Antibody Fv variants against a DUF2442 domain-containing protein

The target is a DUF2442 domain-containing protein from Eubacteriales.

Target sequence: MKIRMVGTHWEGDDLSGIFLDITFSNEQTVLLPLTEKAHDLAFTELLEDDRICRPKTDGDRVYWVGGPSLSCAEILQMVRGNSG

Starting Fv, with heavy (HC) and light (LC) chains each numbered sequentially: VH: EVQLQQSGTVLARPGTSVKMSCKASGYIFTFYAIHWVKQRPGQGLEWIGSINPRKGKINYKQKFKGKAKLTAVTSASTAYMEVNSLTNEDSAVYYCTRGGFANSFIYWGQGTLVTVSA VL: DIQMTQTTSSLSASLGDRVTIGCRASQDVKFFLNWYQQKPDGAVRLLIYYTDELMSGVPSRFSGSGSGTHFSLTISNLEQEDIGTYFCHQSYSYPSTFGSGTKLEIK

Modelled complex:
Amino acid sequence: MKIRMVGTHWEGDDLSGIFLDITFSNEQTVLLPLTEKAHDLAFTELLEDDRICRPKTDGDRVYWVGGPSLSCAEILQMVRGNSG
Amino acid sequence: EVQLQQSGTVLARPGTSVKMSCKASGYIFTFYAIHWVKQRPGQGLEWIGSINPRKGKINYKQKFKGKAKLTAVTSASTAYMEVNSLTNEDSAVYYCTRGGFANSFIYWGQGTLVTVSA
Amino acid sequence: DIQMTQTTSSLSASLGDRVTIGCRASQDVKFFLNWYQQKPDGAVRLLIYYTDELMSGVPSRFSGSGSGTHFSLTISNLEQEDIGTYFCHQSYSYPSTFGSGTKLEIK
Repeated sequence: MKIRMVGTHWEGDDLSGIFLDITFSNEQTVLLPLTEKAHDLAFTELLEDDRICRPKTDGDRVYWVGGPSLSCAEILQMVRGNSG
Repeated sequence: EVQLQQSGTVLARPGTSVKMSCKASGYIFTFYAIHWVKQRPGQGLEWIGSINPRKGKINYKQKFKGKAKLTAVTSASTAYMEVNSLTNEDSAVYYCTRGGFANSFIYWGQGTLVTVSA
Repeated sequence: DIQMTQTTSSLSASLGDRVTIGCRASQDVKFFLNWYQQKPDGAVRLLIYYTDELMSGVPSRFSGSGSGTHFSLTISNLEQEDIGTYFCHQSYSYPSTFGSGTKLEIK
């Protein structure tokens, strides 16, 4: 399963409402809260500039230019941790 | 594939109400807000408001408070807009659209034409 | 409310031309500026979000630039399918607002 497209989604004006919006090759969508990475310095730096709204994908991961990345495995693990 | 299918053309008399629908498919309905946009003939686009189906939060542009009513039925993956006390100023095409990347509007319905005539 | 201004209401250009459509915001919207195309039949689609991010499936001849209060959409190598009306949209704060549109015709 590959990542087809990705973007940042906001719900209101709450910083905890910043989500990574991921669509996979089978057209399934995942909304992944970025707040789980609040203690990760690489992600904290993204939140302080406009790069947080500019995620990219190569099909196997989500990444930010000059910044961190998230593999499909990491994304799925974060989804399981959020949904329980 | 994401689709927003809107209800058909409405011919209405002044002073009445119209309720139009926007049926969503191809995604999880409760993940995204549905926004409504008005376009009078030959005019630009005007945002009316939004509804978040999961939390039920509704936002209206001030001029549409009391004029438009947004609702959603999650079991039917359908959002609705009712416009009351119709006048000629309400004659327009009404679009539903889904929020997404950077709060842009990624997917649009085909529009519902409402014509108000005496 | 944040007002969005597109001072050019219509453009006429030739196939292969490069055109630029401007948009100004009455207040700082940072990069939360999006561009839509409305076809003559009324169909609307997102072209560019967050100032310059090209939406999936949109041709690379479309590009956006700007920040804060001044933004532009550039269409290079115009094709017949590019006819329509182009709207800018600020998604920074409620109420969400659109520019008045720029109608593009190909002569």

All structures and binding outcomes here are computational estimates, and none has been measured.

1. HC F101->P / HC N103->H is predicted to weaken binding greatly. In the starting design, the first baseline, HC F101 in CDR-H3 lies against target strand residues M5, V6, G7 and D21, while HC N103 contacts target W10 and hydrogen-bonds to its backbone. The variant cannot be placed reliably on the target. Proline removes a broad aromatic surface and restricts the loop backbone, which could explain the loss, although the histidine may contribute.

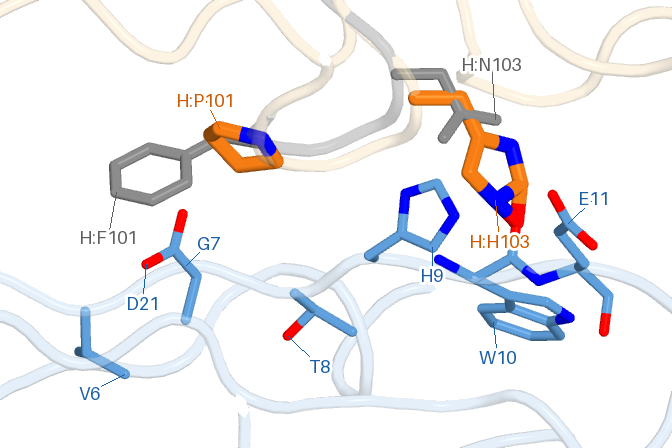
HC F101->P / HC N103->H is shown with target V6 to E11 and D21, with old side chains in gray, new ones in orange and target residues in blue. Dashes in these pictures mark polar contacts in a single prediction; only those that persist from model to model count as bonds in the text.

2. HC F31->W / HC F101->W / LC E53->D ranks far worse than the baseline. Before the edits, HC F31 in CDR-H1 rests on target L31, HC F101 covers the strand, and LC E53 in CDR-L2 forms salt bridges with target R54 and K56. No dependable binding mode emerges afterward. Each edit keeps its chemical class but alters size, so the tryptophans may be too bulky or the aspartate too short.

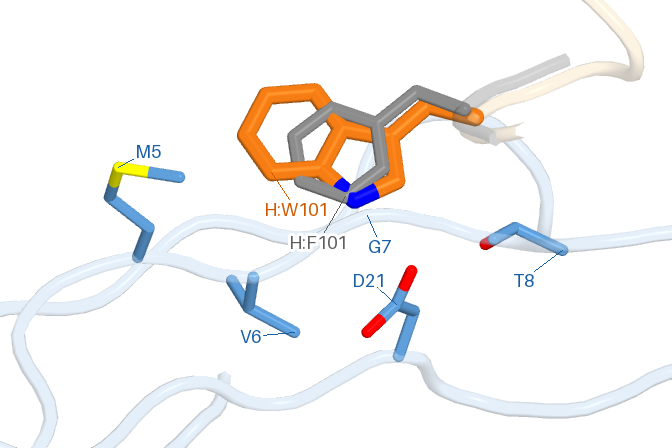
HC F101->W is shown beside target M5, V6, G7, T8 and D21.

3. HC A102->M is predicted to strengthen binding. The CDR-H3 alanine contributes only a backbone-to-backbone hydrogen bond with target T8. Methionine keeps that bond and adds packing against target T8, W10 and C53, suggesting that its flexible, nonpolar side chain fills space that alanine leaves empty. Elsewhere, LC Y50 gains a hydrogen bond to target D50, and LC E53 and LC S56 settle against target R54 and M5, respectively. This single edit is carried into the new baseline.

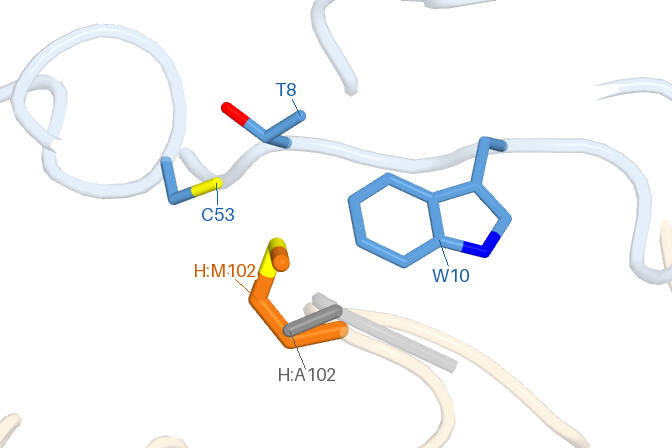
HC A102->M is shown with target T8, W10 and C53.

4. With HC R54->H / HC Y107->F / LC S56->G, computed binding goes down. HC R54 in CDR-H2 forms a salt bridge with target E11, which the shorter, mostly neutral histidine does not replace. HC Y107 grazes target R4 and M5, whereas phenylalanine has no lasting contact. Glycine at LC 56 gives up most of the serine's contact with target M5. HC F101 also loses target M5, and LC E53 stops packing against target R54. These losses plausibly add up, and the baseline is kept.

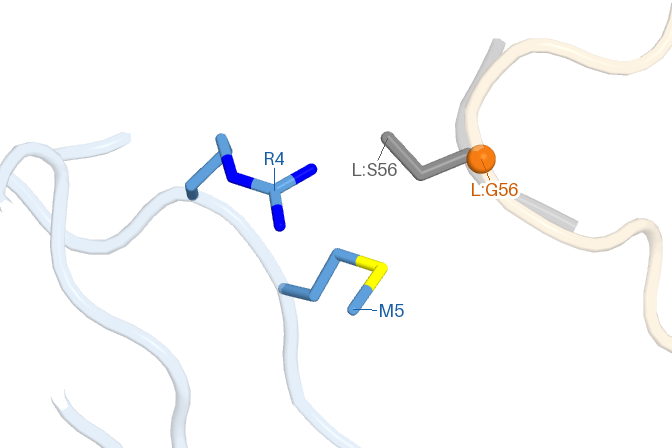
LC S56->G is shown near target R4 and M5.

5. HC M102->H / LC S56->I is computed to be unfavorable. Histidine retains the backbone bond to target T8 and adds hydrogen bonds to T8 and the C53 backbone, but it loses methionine's packing on target W10. Isoleucine in CDR-L2 reaches target R4 as well as M5, and LC M55 gains contact with M5, while LC E53 loses its packing on target R54. One reading is that new polar bonds do not make up for nonpolar contact with the tryptophan, though the two edits are not separated.

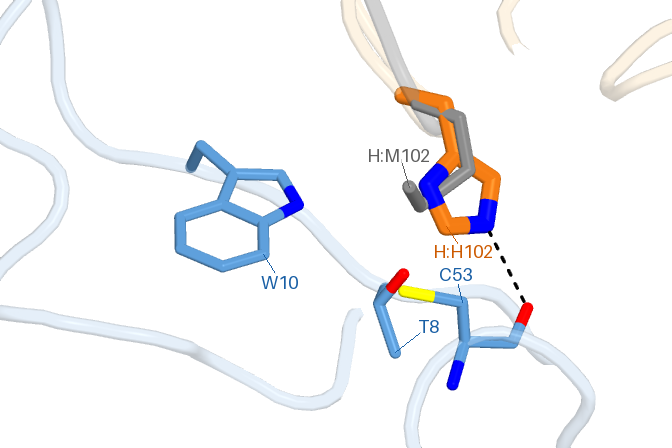
HC M102->H is shown with target T8, W10 and C53.

6. HC G99->Q / LC D52->F / LC P95->V ranks better. Glutamine at the base of CDR-H3 comes just within reach of target H9 and W10, where glycine makes no persistent contact. Phenylalanine in CDR-L2 gives up the salt bridge from LC D52 to target R54 and finds no new partner. LC 95 in CDR-L3 stays off the target as either residue. The contacts do not clearly account for the gain, but they show that this salt bridge can be spared in this combination. All three edits join the baseline.

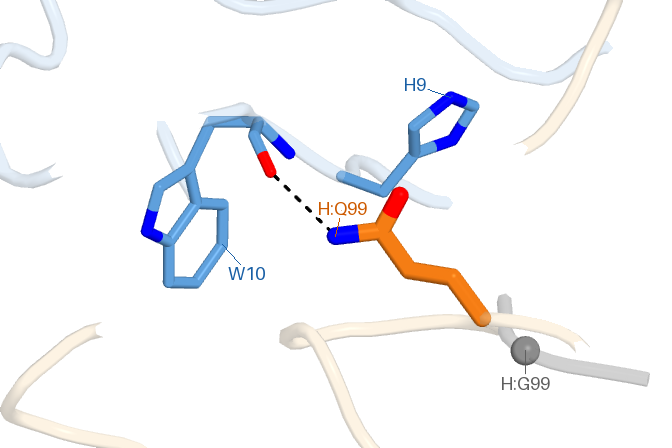
HC G99->Q is shown beside target H9 and W10.

7. For HC N103->Y / LC F32->I, the modelled interaction gets much weaker. In the current baseline, HC N103 and the CDR-L1 residue LC F32 each touch target W10 only lightly. Tyrosine lies against W10 and hydrogen-bonds to its backbone, while isoleucine loses contact with the target. These changes do not explain so large a drop. The tyrosine may crowd the site, or the aromatic ring at LC 32 may help shape it.

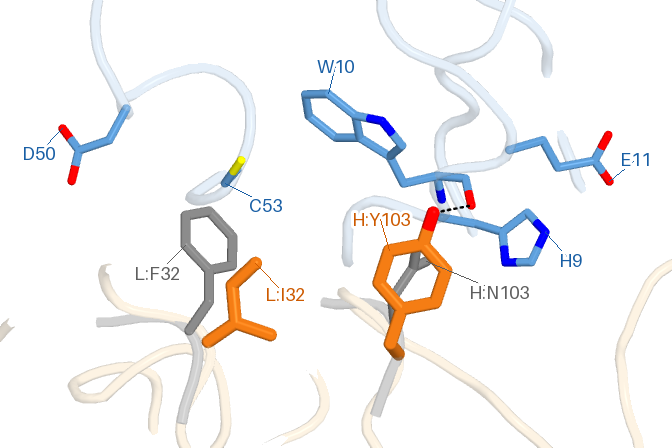
HC N103->Y / LC F32->I is shown with target H9, W10, E11, D50 and C53.

8. HC M102->K / LC F32->M is computed to be highly unfavorable. In the baseline, HC M102 sits against target W10 and C53 with its backbone bonded to T8, and LC F32 brushes W10. The variant yields no trustworthy complex. Lysine is roughly as long as methionine, but its charged tip is probably costly to bury on this nonpolar patch. The loss of the LC F32 ring, shared with variant 7, may also matter.

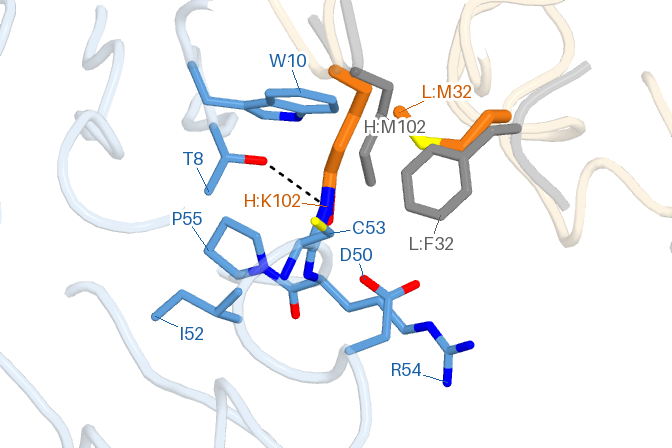
HC M102->K / LC F32->M is shown with target T8, W10, D50 and I52 to P55.

9. HC Q99->M is predicted to weaken binding sharply. The glutamine has only marginal contact with target H9 and W10, yet with methionine the Fv has no well-defined position on the target. This edit stands alone, so the effect belongs to HC 99. Methionine is similar in size but lacks the amide, which suggests that a long side chain here needs a polar end. The glycine of the starting design brings no side chain to accommodate.

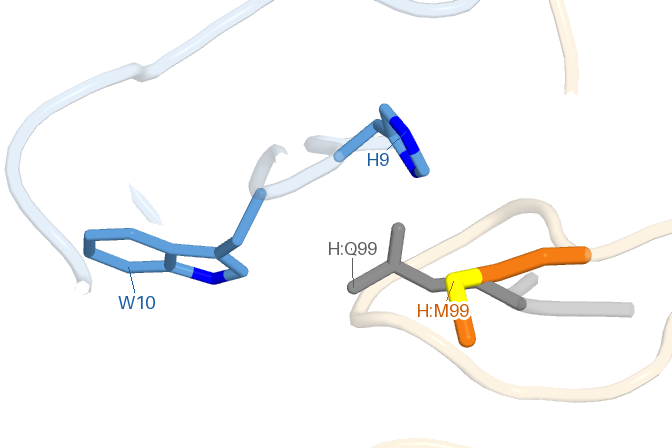
HC Q99->M is shown near target H9 and W10.

10. HC F101->P / HC N103->H, now applied to the current baseline, ranks far worse. HC F101 still spans target M5, V6, G7 and D21 before the edit, while HC N103 only skims target W10. As in variant 1, no reliable complex results. The edits adopted since then evidently cannot compensate for this pair.

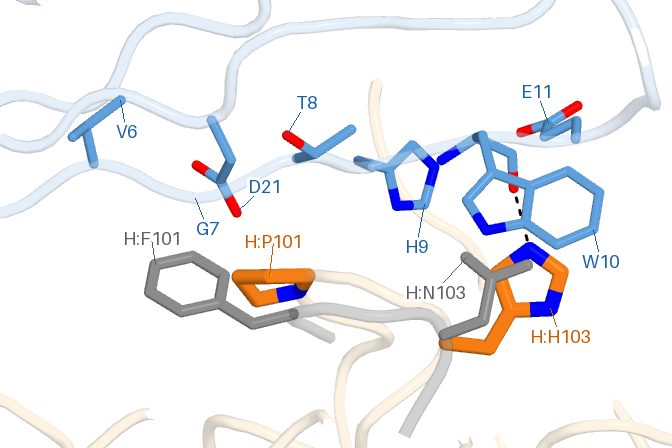
HC F101->P / HC N103->H is shown with target V6 to E11 and D21.

11. HC N59->V / HC G100->D / LC Y94->R lowers computed binding. HC G100 in CDR-H3 lies at the edge of target H9, and aspartate there brings a negative charge close to target D21. Arginine in CDR-L3 gains a salt bridge to target D13, where LC Y94 has no stable contact. Neither residue at HC 59 in CDR-H2 engages the target. Repulsion between the two aspartates is the likeliest cost, and the new salt bridge does not rescue the variant.

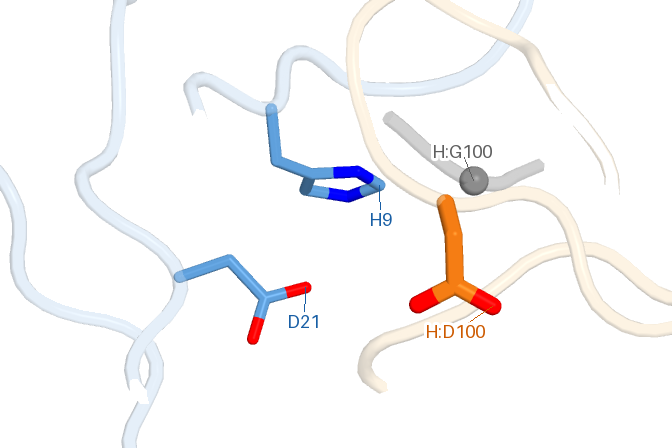
HC G100->D is shown with target H9 and D21.

12. With HC Y32->K / HC F101->N / LC Y50->E, the modelled interaction becomes far weaker. Three aromatic contacts are replaced together. HC Y32 in CDR-H1 lies against target H9 and D21 and hydrogen-bonds to D21, HC F101 covers the strand, and LC Y50 in CDR-L2 rests on target R54. The variant has no credible placement. Lysine and glutamate could in principle pair with target D21 and R54, but complementary charge apparently cannot replace these rings as a group.

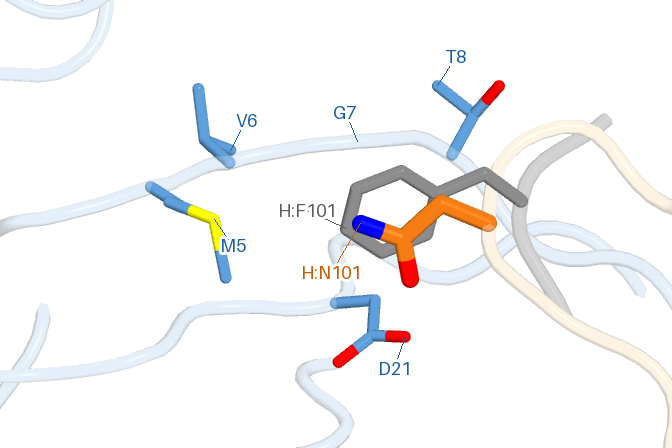
HC F101->N is shown beside target M5, V6, G7, T8 and D21.

13. HC N52->D / HC Q99->S / LC Y94->G ranks worse. HC N52 in CDR-H2 has slight contact with target E11, which disappears with aspartate, perhaps because both are acidic. Serine at HC 99 still grazes target H9 but no longer reaches W10, so polarity without length may be insufficient. LC 94 has no lasting target contact before or after. A new salt bridge from HC K57 to target D13 is not enough to offset the changes.

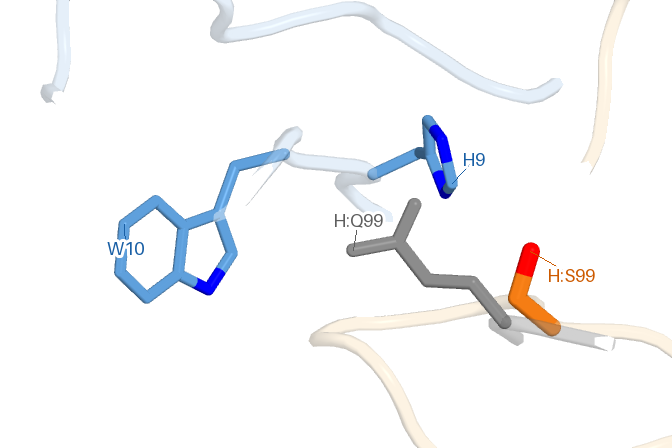
HC Q99->S is shown with target H9 and W10.

14. HC Q99->G / HC M102->A / LC F52->D is predicted to weaken binding. These edits restore three starting residues. Glycine loses the light contact with target H9 and W10, and alanine keeps the backbone bond to target T8 but leaves W10 and C53. LC D52 recovers its salt bridge with target R54. HC G100 also regains a backbone hydrogen bond to target H9, while LC F31 and LC M55 contact target D50 and M5, respectively. Consistent with variant 3, CDR-H3 side-chain contact around target W10 seems to be worth more than these gains.

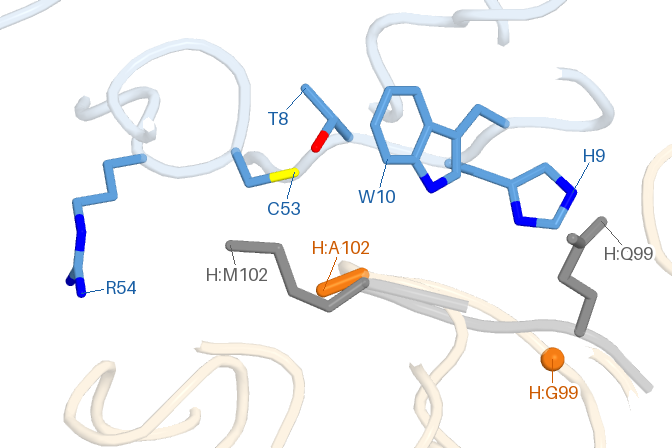
HC M102->A / HC Q99->G is shown with target T8, H9, W10, C53 and R54.

15. HC F101->P / HC N103->H / LC Y94->S sends computed binding far down. The HC edits again replace the ring on the target strand and the asparagine beside target W10, and no convincing complex forms. LC Y94 has no persistent target contact in the baseline. Since the HC pair gives the same outcome in variant 10, little can be inferred about the serine.

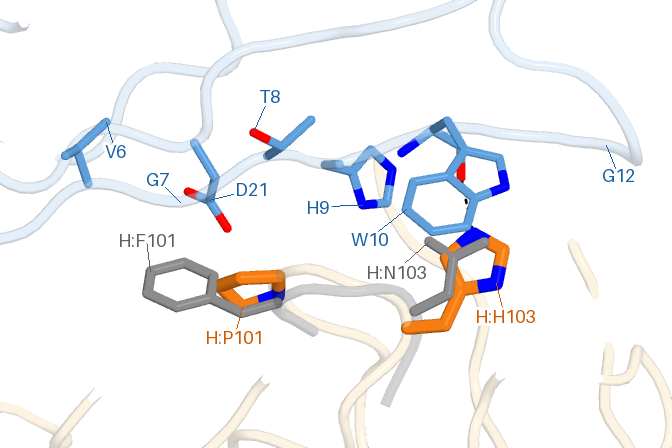
HC F101->P / HC N103->H is shown with target V6 to W10, G12 and D21.

16. HC N59->Y / LC V29->I is computed to be favorable. HC N59 makes no steady contact, but tyrosine reaches the target loop and lies against E11 and G12. HC N52 now packs on target E11 too, although HC Y32 loses its hydrogen bond to target D21. LC 29 in CDR-L1 remains off the target. The ring probably extends the interface where asparagine and the valine of variant 11 fall short, though an indirect effect of the isoleucine is possible. Both edits enter the baseline.

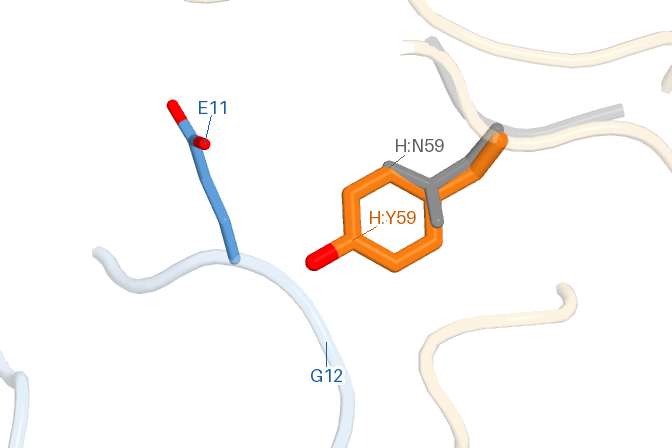
HC N59->Y is shown against target E11 and G12.

17. HC Y32->H / HC N103->H ranks far worse, and the Fv shifts on the target. Histidine at HC 32 contacts target L31 in place of the tyrosine's H9 and D21. Histidine at HC 103 keeps the hydrogen bond to the target W10 backbone but loses the packing. HC F31 loses its backbone bond to target H9, and HC N52 disengages from target E11. In exchange, HC R98 forms a salt bridge with target D21, HC M102 contacts T8 and LC Y50 bonds to D50. The original rings and amides appear to hold a better fit than this rearrangement provides, but neither edit is isolated.

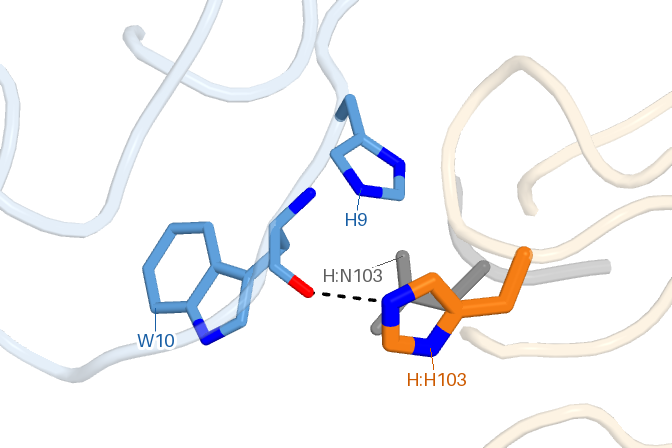
HC N103->H is shown beside target H9 and W10.

The best design overall is variant 16, which is predicted to bind far more strongly than the starting Fv and has a confidently modelled interface. It carries HC N59->Y / HC G99->Q / HC A102->M and LC V29->I / LC D52->F / LC P95->V.

Final sequence: VH: EVQLQQSGTVLARPGTSVKMSCKASGYIFTFYAIHWVKQRPGQGLEWIGSINPRKGKIYYKQKFKGKAKLTAVTSASTAYMEVNSLTNEDSAVYYCTRQGFMNSFIYWGQGTLVTVSA VL: DIQMTQTTSSLSASLGDRVTIGCRASQDIKFFLNWYQQKPDGAVRLLIYYTFELMSGVPSRFSGSGSGTHFSLTISNLEQEDIGTYFCHQSYSYVSTFGSGTKLEIK

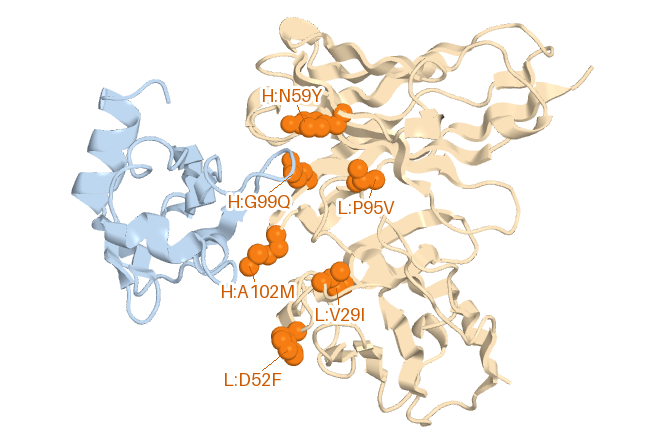
The final complex is shown with the target in pale blue, the Fv in pale orange and side chains that differ from the start as orange spheres.

The predictions favor a binder whose CDR-H3 follows the target from M5 to W10. Phenylalanine at HC 101 covers target M5, V6, G7 and D21, and every variant replacing it ranks far worse, though always alongside other edits. HC 102 pairs its backbone with target T8 and favors a flexible, nonpolar methionine against W10 and C53. Amides suit HC 99 and HC 103, where glutamine and asparagine both hydrogen-bond to the target W10 backbone in the final model.

Around this core, the favored design uses aromatic rings: HC F31 on target T29 and L31, HC Y32 on H9 and D21, HC Y59 and LC Y94 on E11 and G12, LC F32 on W10, D50 and C53, and LC Y50 on R54. HC N52 hydrogen-bonds to target E11, and LC K30 forms a salt bridge with target D50.

The predictions argue directly against methionine at HC 99. From combined edits, they also disfavor acidic residues near target D21 or E11, charged or polar replacements for HC M102, larger rings at HC 103, and giving up aromatic packing for possible salt bridges.